The target is a bacterial SCP orthologue domain-containing protein from an Aeriscardovia species, and the sequence here may be a single domain of it.

Target sequence: MKRKKKTDPKRAPTRPEFHGASLSPSELRACIKGLEEGGLEACPRELVAKAVRFCASLLEEACPGESMEVRIVPFAACKVLQGTSPDPHNLTPPDFLEISPEIFLKLSFGLESWQDARPYLNISQLSRAKELGVLFPLLSAEK

The site spans target helices bearing Pro25, Arg29, Phe54 and Glu61, and loops around Phe18 and Leu139. A 67-residue minibinder meets it with its second and third helices.

Starting binder: MSPEEYEELVLQLFREAEEAVSEGPDPRAIAARAHLRMARAGPGDSAYSDEAAQRFMRFMRRLRRRR

The two are predicted to dock like this:
Amino acid sequence: MKRKKKTDPKRAPTRPEFHGASLSPSELRACIKGLEEGGLEACPRELVAKAVRFCASLLEEACPGESMEVRIVPFAACKVLQGTSPDPHNLTPPDFLEISPEIFLKLSFGLESWQDARPYLNISQLSRAKELGVLFPLLSAEK
Amino acid sequence: MSPEEYEELVLQLFREAEEAVSEGPDPRAIAARAHLRMARAGPGDSAYSDEAAQRFMRFMRRLRRRR
């Protein structure tokens, strides 16, 4: 009775494609250097994909939900934000944010501000996207 | 950064992780932040930073087992 297998969902990782504990220090250094010097074209595609998927998982954890779809084409898509979307009268698709991998990673690492990135975001609903903006950067070296 | 200063940073990251684990954040997020700080502080010795990160991850697994 005390041992309940279904009450311990953290026994196994839920995303097997997520490699290791995260990006290693050397992987992070390479990704940031590429972003600062020439954009993601200077980075190996596998590194970019790994970084995008990891940061997307951090975003999902920071704001779990299903009311908005974040699309980082071609590497990831995730659903985020709770509570405000499901109205039985909602006949439209869920809100979305489409964002390039380069801008997504710059925001995630704090290399670009949300305000400066705004012109490059494809946003279905601006007020909902503002809720996401306060979550960036997803990775901070401060403190 | 000197090797001594870098080791102090690594020890500080261990202490911060010990506090954070009891509060329930995803261990992967804790590790990623620590790895970023290791990457930014390191002079370019990738092997040393990655070895410190491996040691940090073993420590994180031990913390999750303790009550």
């Amino acid at each position: 009775m005390k041992r309940k297998k279904k009450t311990d969902p953290k026994r196994a990782p839920t995303r097997p494609e997520f490699h290791g504990a995260s990006l290693s220090p050397s992987e992070l250094r390479a990704c940031i250097k590429g972003l600062e010097e020439g954009g993601l074209e200077a980075c190996p595609r596998e590194l970019v994909a790994k970084a995008v998927r990891f940061c997307a998982s951090l975003l999902e954890e920071a704001c779990p939900g299903e009311s908005m779809e974040v699309r980082i084409v071609p590497f990831a898509a995730c659903k985020v934000l709770q509570g405000t979307s499901p109205d039985p009268h909602n006949l439209t698709p869920p809100d979305f944010l489409e964002i390039s991998p380069e801008i997504f990673l710059k925001l995630s690492f704090g290399l670009e501000s949300w305000q400066d990135a705004r012109p490059y975001l494809n946003i279905s609903q601006l007020s909902r996207a503002k809720e996401l903006g306060v979550l960036f950067p997803l990775l901070s070296a401060e403190k | 950064m000197s090797p001594e200063e870098y080791e102090e940073l690594v020890l500080q990251l261990f202490r911060e992780a010990e506090e954070a684990v009891s509060e329930g954040p995803d261990p992967r997020a804790i590790a990623a932040r620590a790895h970023l700080r290791m990457a930014r502080a390191g002079p370019g010795d990738s092997a040393y930073s990655d070895e410190a990160a491996q040691r940090f991850m073993r420590f994180m697994r031990r913390l999750r087992r303790r009550r």

All structures and binding effects here, however plausible, are computed rather than measured. Each variant is built on, and compared with, the best design so far, called the baseline.

The first variant has leucine in place of Ser49, which rests against target Pro25. Binding is expected to increase, and this becomes the baseline. Leu49 reaches both Pro25 and Ser26 of the target, probably covering the proline ring better, and the binder backbone at Gly42 and Pro43 gains hydrogen bonds to target Arg29.

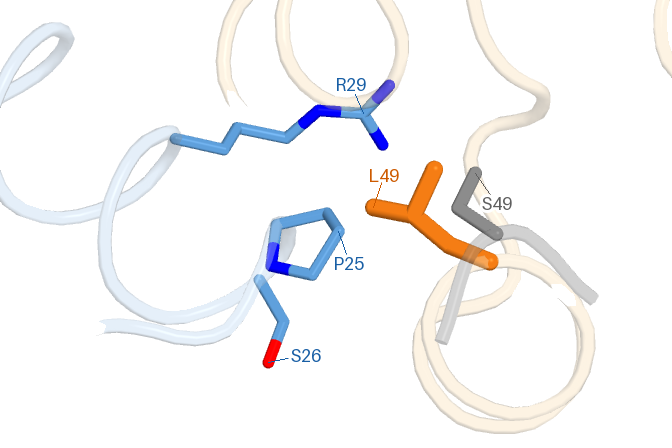
Leucine in place of Ser49 near target Pro25, Ser26 and Arg29, with the old side chain gray, the new one orange and target residues blue. Only one of the repeated predictions is pictured each time, with dashes for its possible hydrogen bonds; the description keeps to bonds found in a majority of the models.

Next come methionine in place of Arg40, tryptophan in place of Gly42 and asparagine in place of Asp50. The old residues respectively touch target Ile32, bond through the backbone to Arg29, and hydrogen-bond to Ser26. If these mutations are made, the binder is predicted to bind far worse. No reliable pose emerges. Asparagine may accept hydrogen bonds less well, or tryptophan may strain the loop.

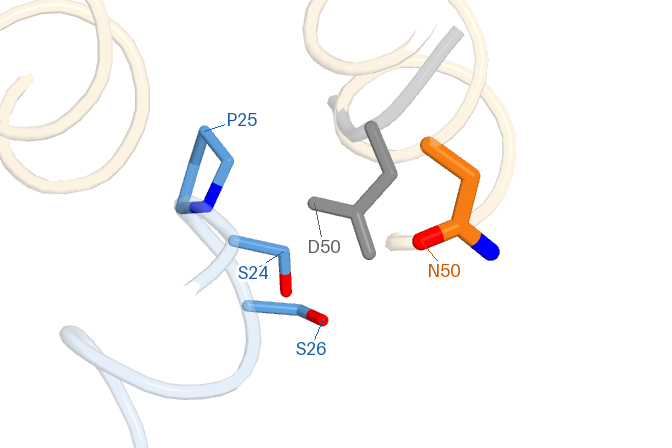
Asparagine in place of Asp50, laid onto the earlier pose near target Ser24, Pro25 and Ser26.

Lysine in place of Arg28 is paired with asparagine in place of Arg33. Arg28 contacts target Phe18, Ser57 and Glu61, while Arg33 bonds to the target's Ser140 backbone and lies against Lys143. Modeling suggests a gain in affinity, and both are kept. Lys28 retains the Glu61 salt bridge and packs against target Phe54 and Leu58. Asn33 keeps the backbone bond without putting a positive charge beside Lys143. Either could be responsible.

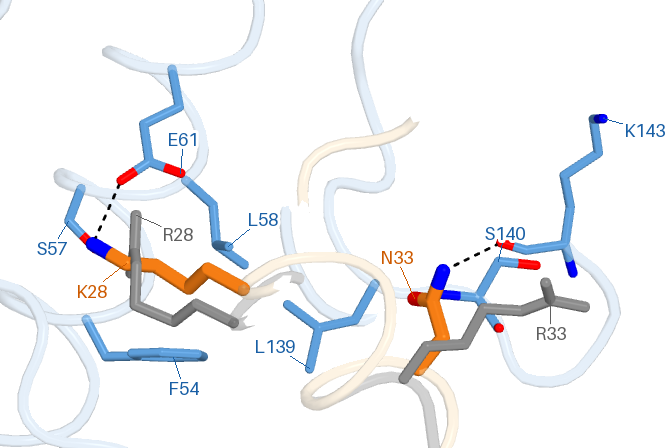
Lysine in place of Arg28 and asparagine in place of Arg33, near target Phe54, Glu61, Ser140 and Lys143.

Glutamine in place of Asn33 lengthens the side chain that bonds to the target's Ser140 backbone. The predicted consequence is greatly weakened binding. The complex cannot be modeled with confidence. The extra methylene may misplace the amide in this particular baseline.

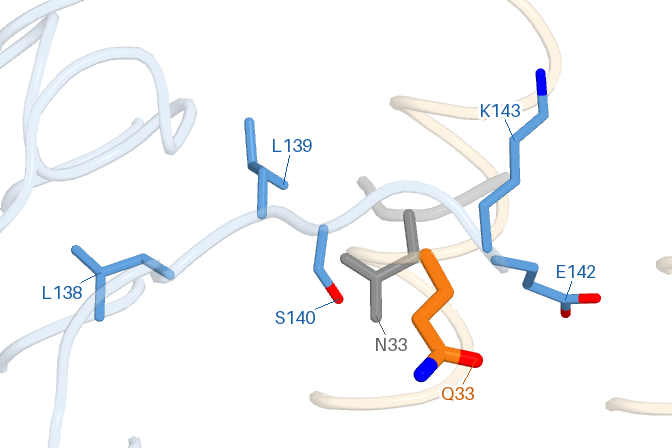
Glutamine in place of Asn33, near target Leu139, Ser140 and Lys143.

Another variant has lysine in place of both Gly44 and Leu49, and asparagine in place of Asp50. Gly44 grazes target Arg29, Leu49 covers Pro25 and Ser26, and Asp50 bonds to Ser24 and Ser26. Binding is expected to fall sharply. The pose is uncertain, though added positive charge near target Arg29 is a plausible problem.

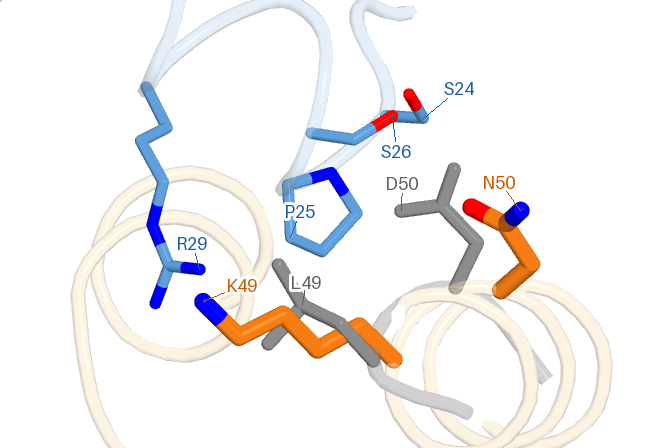
Asparagine in place of Asp50 and lysine in place of Leu49, laid onto the earlier pose near target Ser24, Pro25, Ser26 and Arg29.

Glutamine in place of Ala32, phenylalanine in place of His35 and tyrosine in place of Gly42 are tested together. Ala32 touches target Phe54 and Leu139, His35 contacts Pro25 and the Leu23 backbone, and Gly42 bonds to Arg29. The binder is predicted to bind much worse. No dependable structure results, and since every side chain grows, crowding may be the cause.

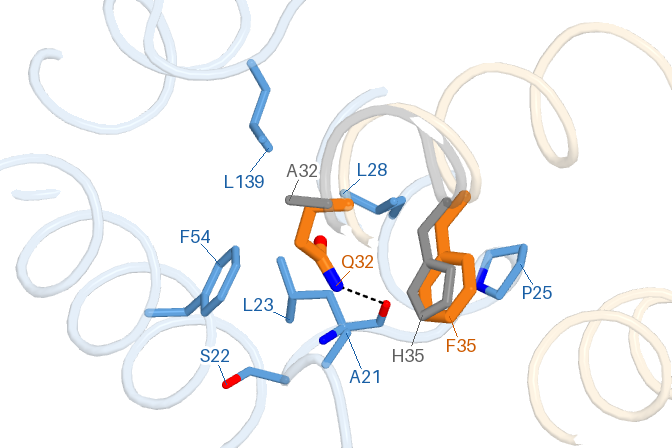
Glutamine in place of Ala32 and phenylalanine in place of His35, near target Leu23, Pro25, Phe54 and Leu139.

Glutamate in place of Asn33, asparagine in place of Gly42 and methionine in place of Leu49 alter the contacts with target Ser140, Arg29 and the Pro25–Ser26 pair, respectively. Modeling suggests a large loss of affinity. The binder finds no convincing placement. Unlike asparagine, charged glutamate cannot donate a hydrogen bond to a backbone carbonyl, which may contribute.

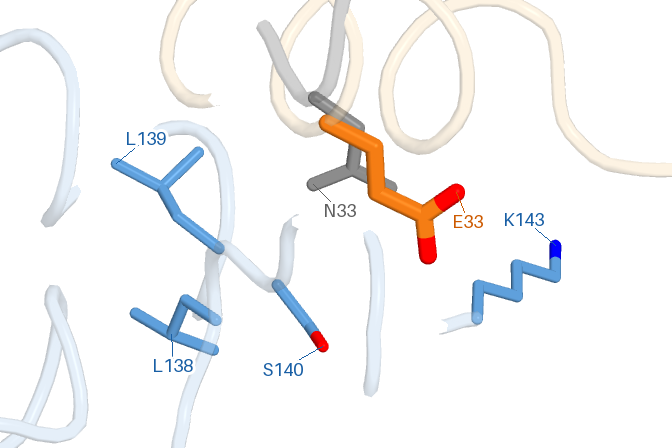
Glutamate in place of Asn33, near target Leu139, Ser140 and Lys143.

The next variant has glutamate in place of Ala32, valine in place of Leu36, leucine in place of Pro43 and serine in place of Asp50. On the target, Ala32 meets Phe54 and Leu139, Leu36 lines Leu139 to Ala141, Pro43 bonds to Arg29, and Asp50 bonds to Ser24 and Ser26. The computed consequence is much weaker binding. No trustworthy pose is found; burying a charge against nonpolar residues is one possible cost.

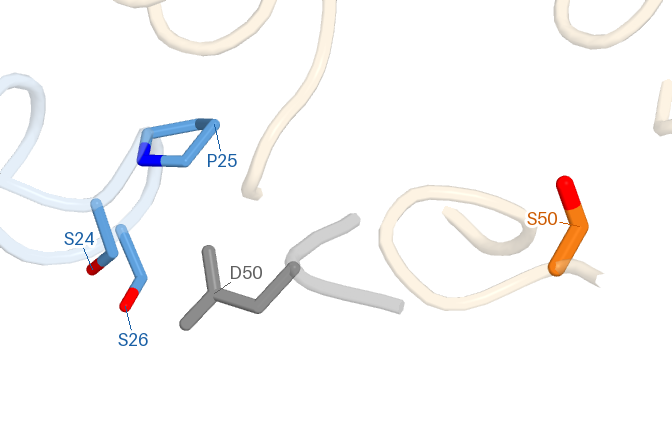
Serine in place of Asp50, laid onto the earlier pose near target Ser24, Pro25 and Ser26.

Serine in place of Asp26 comes with leucine in place of His35 and alanine in place of Phe59. Asp26 sits near the like-charged target Glu61, His35 contacts target Leu23 and Pro25, and Phe59 has no lasting contact. Binding is expected to increase, and all three are carried forward. Binder Ser26 hydrogen-bonds to Glu61, Leu35 stays on Pro25 without the Leu23 bond, and Ala32 reaches target Leu58. Relief of charge repulsion may outweigh the loss of Lys28's salt bridge, though no mutation is isolated.

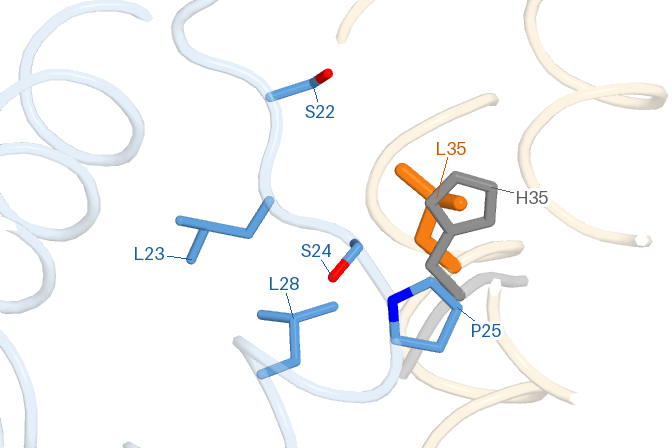
Leucine in place of His35, near target Leu23, Pro25 and Leu28.

Isoleucine in place of Ala32 changes a residue nestled among target Phe54, Leu58 and Leu139. With this mutation alone, the binder is predicted to bind far worse. The pose becomes unreliable, suggesting too little room even for a larger nonpolar side chain.

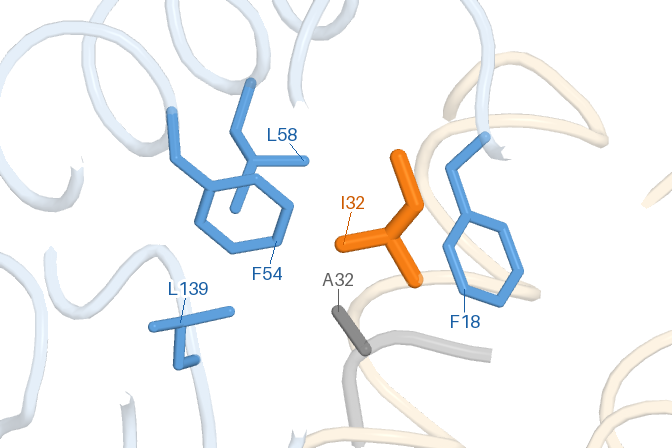
Isoleucine in place of Ala32, near target Phe54, Leu58 and Leu139.

Then come isoleucine in place of both Leu36 and Gly44, and glutamine in place of Met38. Leu36 lines target Leu139 to Ala141, Met38 touches Pro25, and Gly44 brushes Arg29. Modeling suggests a steep drop in affinity. With no credible pose, the cause is open: beta branching may suit the helix poorly, or glutamine may cover the proline less well.

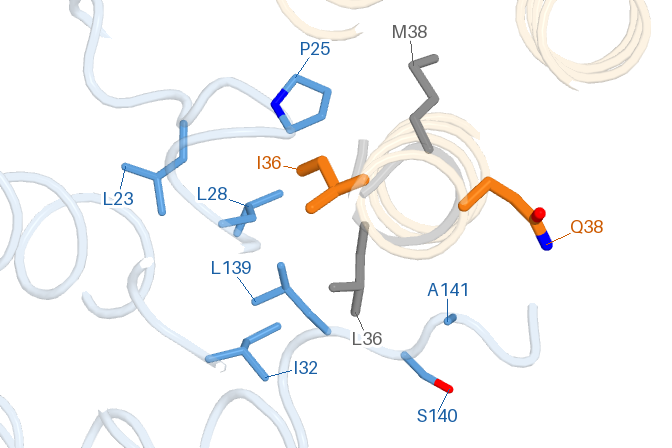
Isoleucine in place of Leu36 and glutamine in place of Met38, laid onto the earlier pose near target Pro25, Leu139 and Ala141.

One variant combines isoleucine in place of Ala29, glutamine in place of Asn33, phenylalanine in place of Leu36 and leucine in place of Ala41. Ala29 only skims target Leu58 and Glu61, Asn33 bonds to Ser140, Leu36 lines Leu139 to Ala141, and Ala41 has no stable contact. The predicted consequence is strengthened binding, giving a new baseline. Ile29 packs against target Glu61 and Ala62, Phe36 extends to Ile32 and Phe109, and Leu41 grazes Ala141. Binder Arg40 gains a salt bridge to target Glu36. Fuller nonpolar packing probably helps. Gln33, unfavorable alone earlier, keeps the Ser140 bond here, so its effect seems to depend on its neighbors.

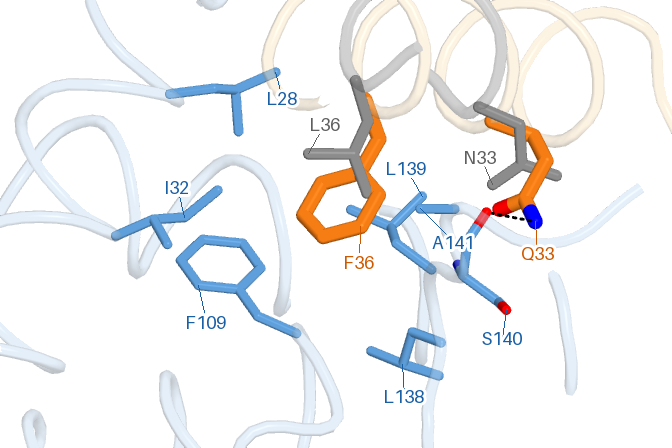
Phenylalanine in place of Leu36 and glutamine in place of Asn33, near target Ile32, Phe109, Leu139 and Ser140.

Aspartate in place of Ile29, leucine in place of Gln33, tryptophan in place of Arg40 and tyrosine in place of Arg66 follow. Ile29 touches target Glu61 and Ala62, Gln33 bonds to Ser140, Arg40 meets Ile32, Ala141 and Glu36, and Arg66 has no regular partner. Binding is expected to decrease greatly. No pose is well defined. Likely costs include an acid beside Glu61 and the removal of side chains that bond to Ser140 and Glu36.

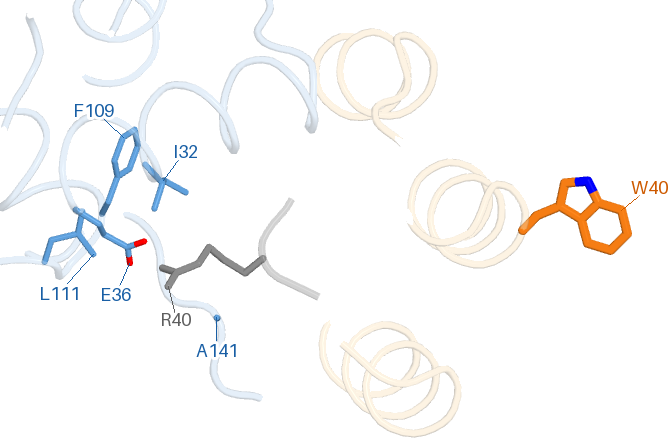
Tryptophan in place of Arg40, laid onto the earlier pose near target Ile32, Glu36 and Ala141.

Phenylalanine in place of Leu9, glutamate in place of Gly44 and glutamine in place of Arg67 involve peripheral residues, of which only Gly44 brushes the target, at Arg29. The binder is predicted to bind better, and these mutations are kept. Glu44 still only brushes Arg29, the other two make no lasting contact, and binder Glu16 gains a salt bridge to target Lys143. More favorable charge may help, but the contacts explain little.

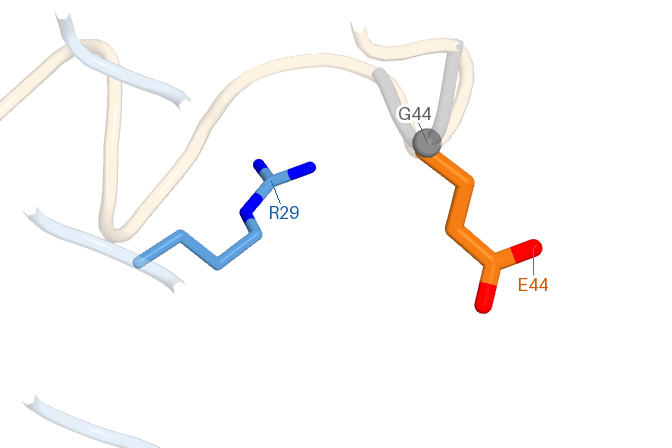
Glutamate in place of Gly44, near target Arg29.

Glycine in place of Ala53 accompanies glutamate in place of Arg64. Ala53 rests on target Pro25, while Arg64 touches Phe18 and forms a salt bridge with Glu17. Modeling suggests a loss of affinity. Gly53 scarcely reaches Pro25 and Glu64 leaves the interface, so lost packing and charge reversal could both matter.

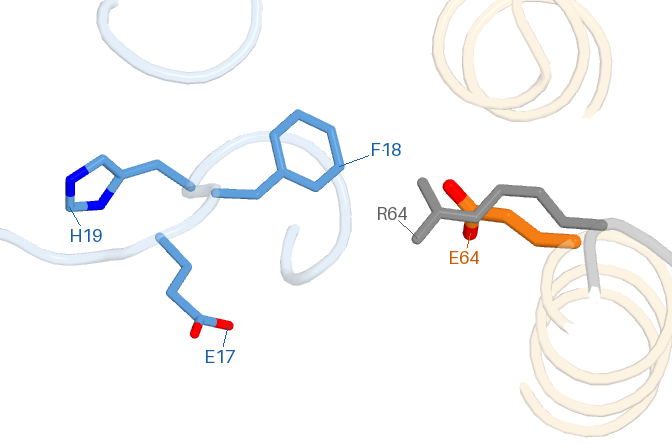
Glutamate in place of Arg64, near target Glu17, Phe18 and His19.

Glutamate in place of Ser22 changes a first-helix residue with no persistent target contact. The computed consequence is greatly weakened binding. Glu22 also stays clear of the target, and Leu49 slips off target Ser26, which hardly explains so large an effect.

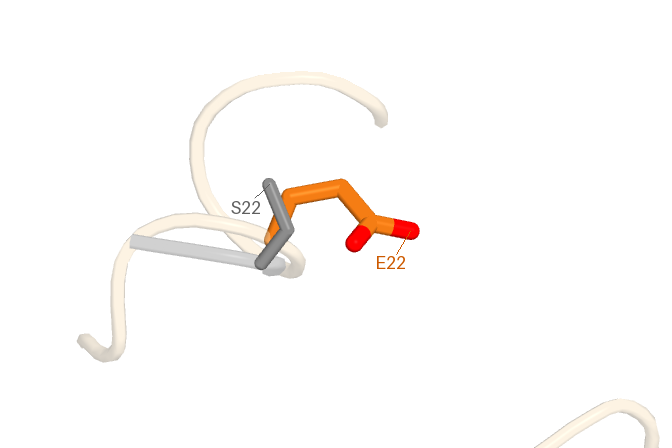
Glutamate in place of Ser22, with the old binder laid onto the new pose and no target residue close enough to draw.

A further variant has arginine in place of Glu8 and leucine in place of both Ser46 and Met60. Glu8 has no regular contact, Ser46 grazes target Ser26, and Met60 grazes target Phe18. Binding is expected to fall markedly. None of the new residues engages the target, and Leu49 and Met57 lose their packing on target Ser26 and Phe18, respectively, perhaps through a shift of the third helix.

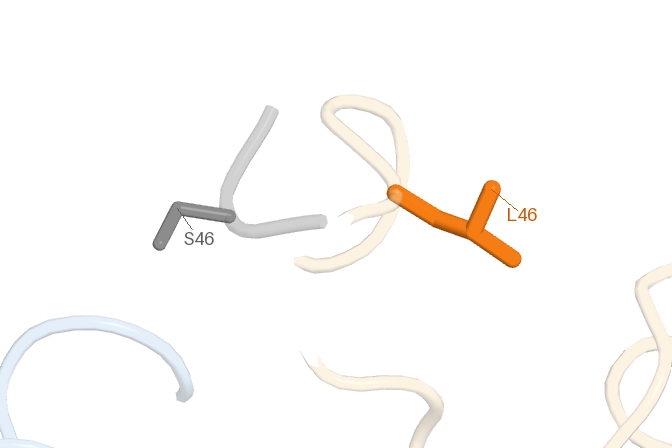
Leucine in place of Ser46, with the old binder laid onto the new pose and no target residue close enough to draw.

The best design is the baseline that introduces Phe9, Glu44 and Gln67. It is predicted to bind far better than the start, with a confidently modeled interface.

Final binder: MSPEEYEEFVLQLFREAEEAVSEGPSPKIIAAQALFRMARLGPEDSAYLDEAAQRFMRAMRRLRRRQ

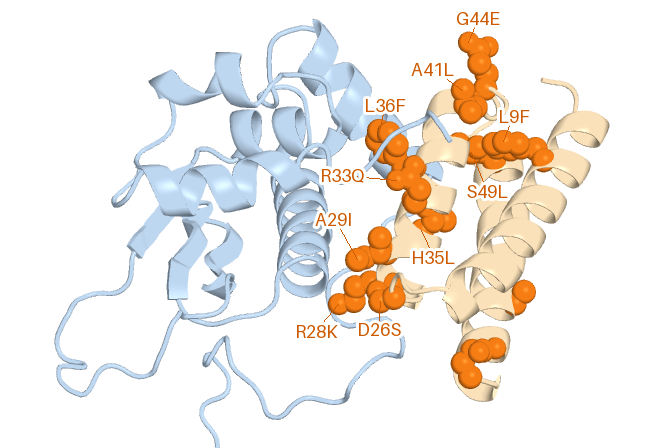
The final complex, with the target pale blue, the binder pale orange and side chains that differ from the start as orange spheres.

The predictions favor nonpolar cover for target Pro25, supplied by binder Leu35, Met38, Ala39, Leu49 and Ala53. They favor a small residue at binder position 32, against target Phe54 and Leu58, and accommodate an aromatic ring at 36, reaching Ile32, Phe109 and Leu139. Near target Glu61, the favored binder has serine at 26, lysine at 28 and isoleucine at 29.

The favored polar contacts are binder Asp50 with target Ser24 and Ser26, a hydrogen-bond donor at 33 with the Ser140 backbone, and the Gly42–Pro43 backbone with Arg29. Binder Arg40, Arg64 and Glu16 pair with target Glu36, Glu17 and Lys143, respectively. The clearest things to avoid are bulk at binder position 32 and, for unexplained reasons, glutamate at 22. Acids facing target Glu61 or Glu17 and replacements of Gly42 or Asp50 also look unfavorable, though those changes are only tested in combination.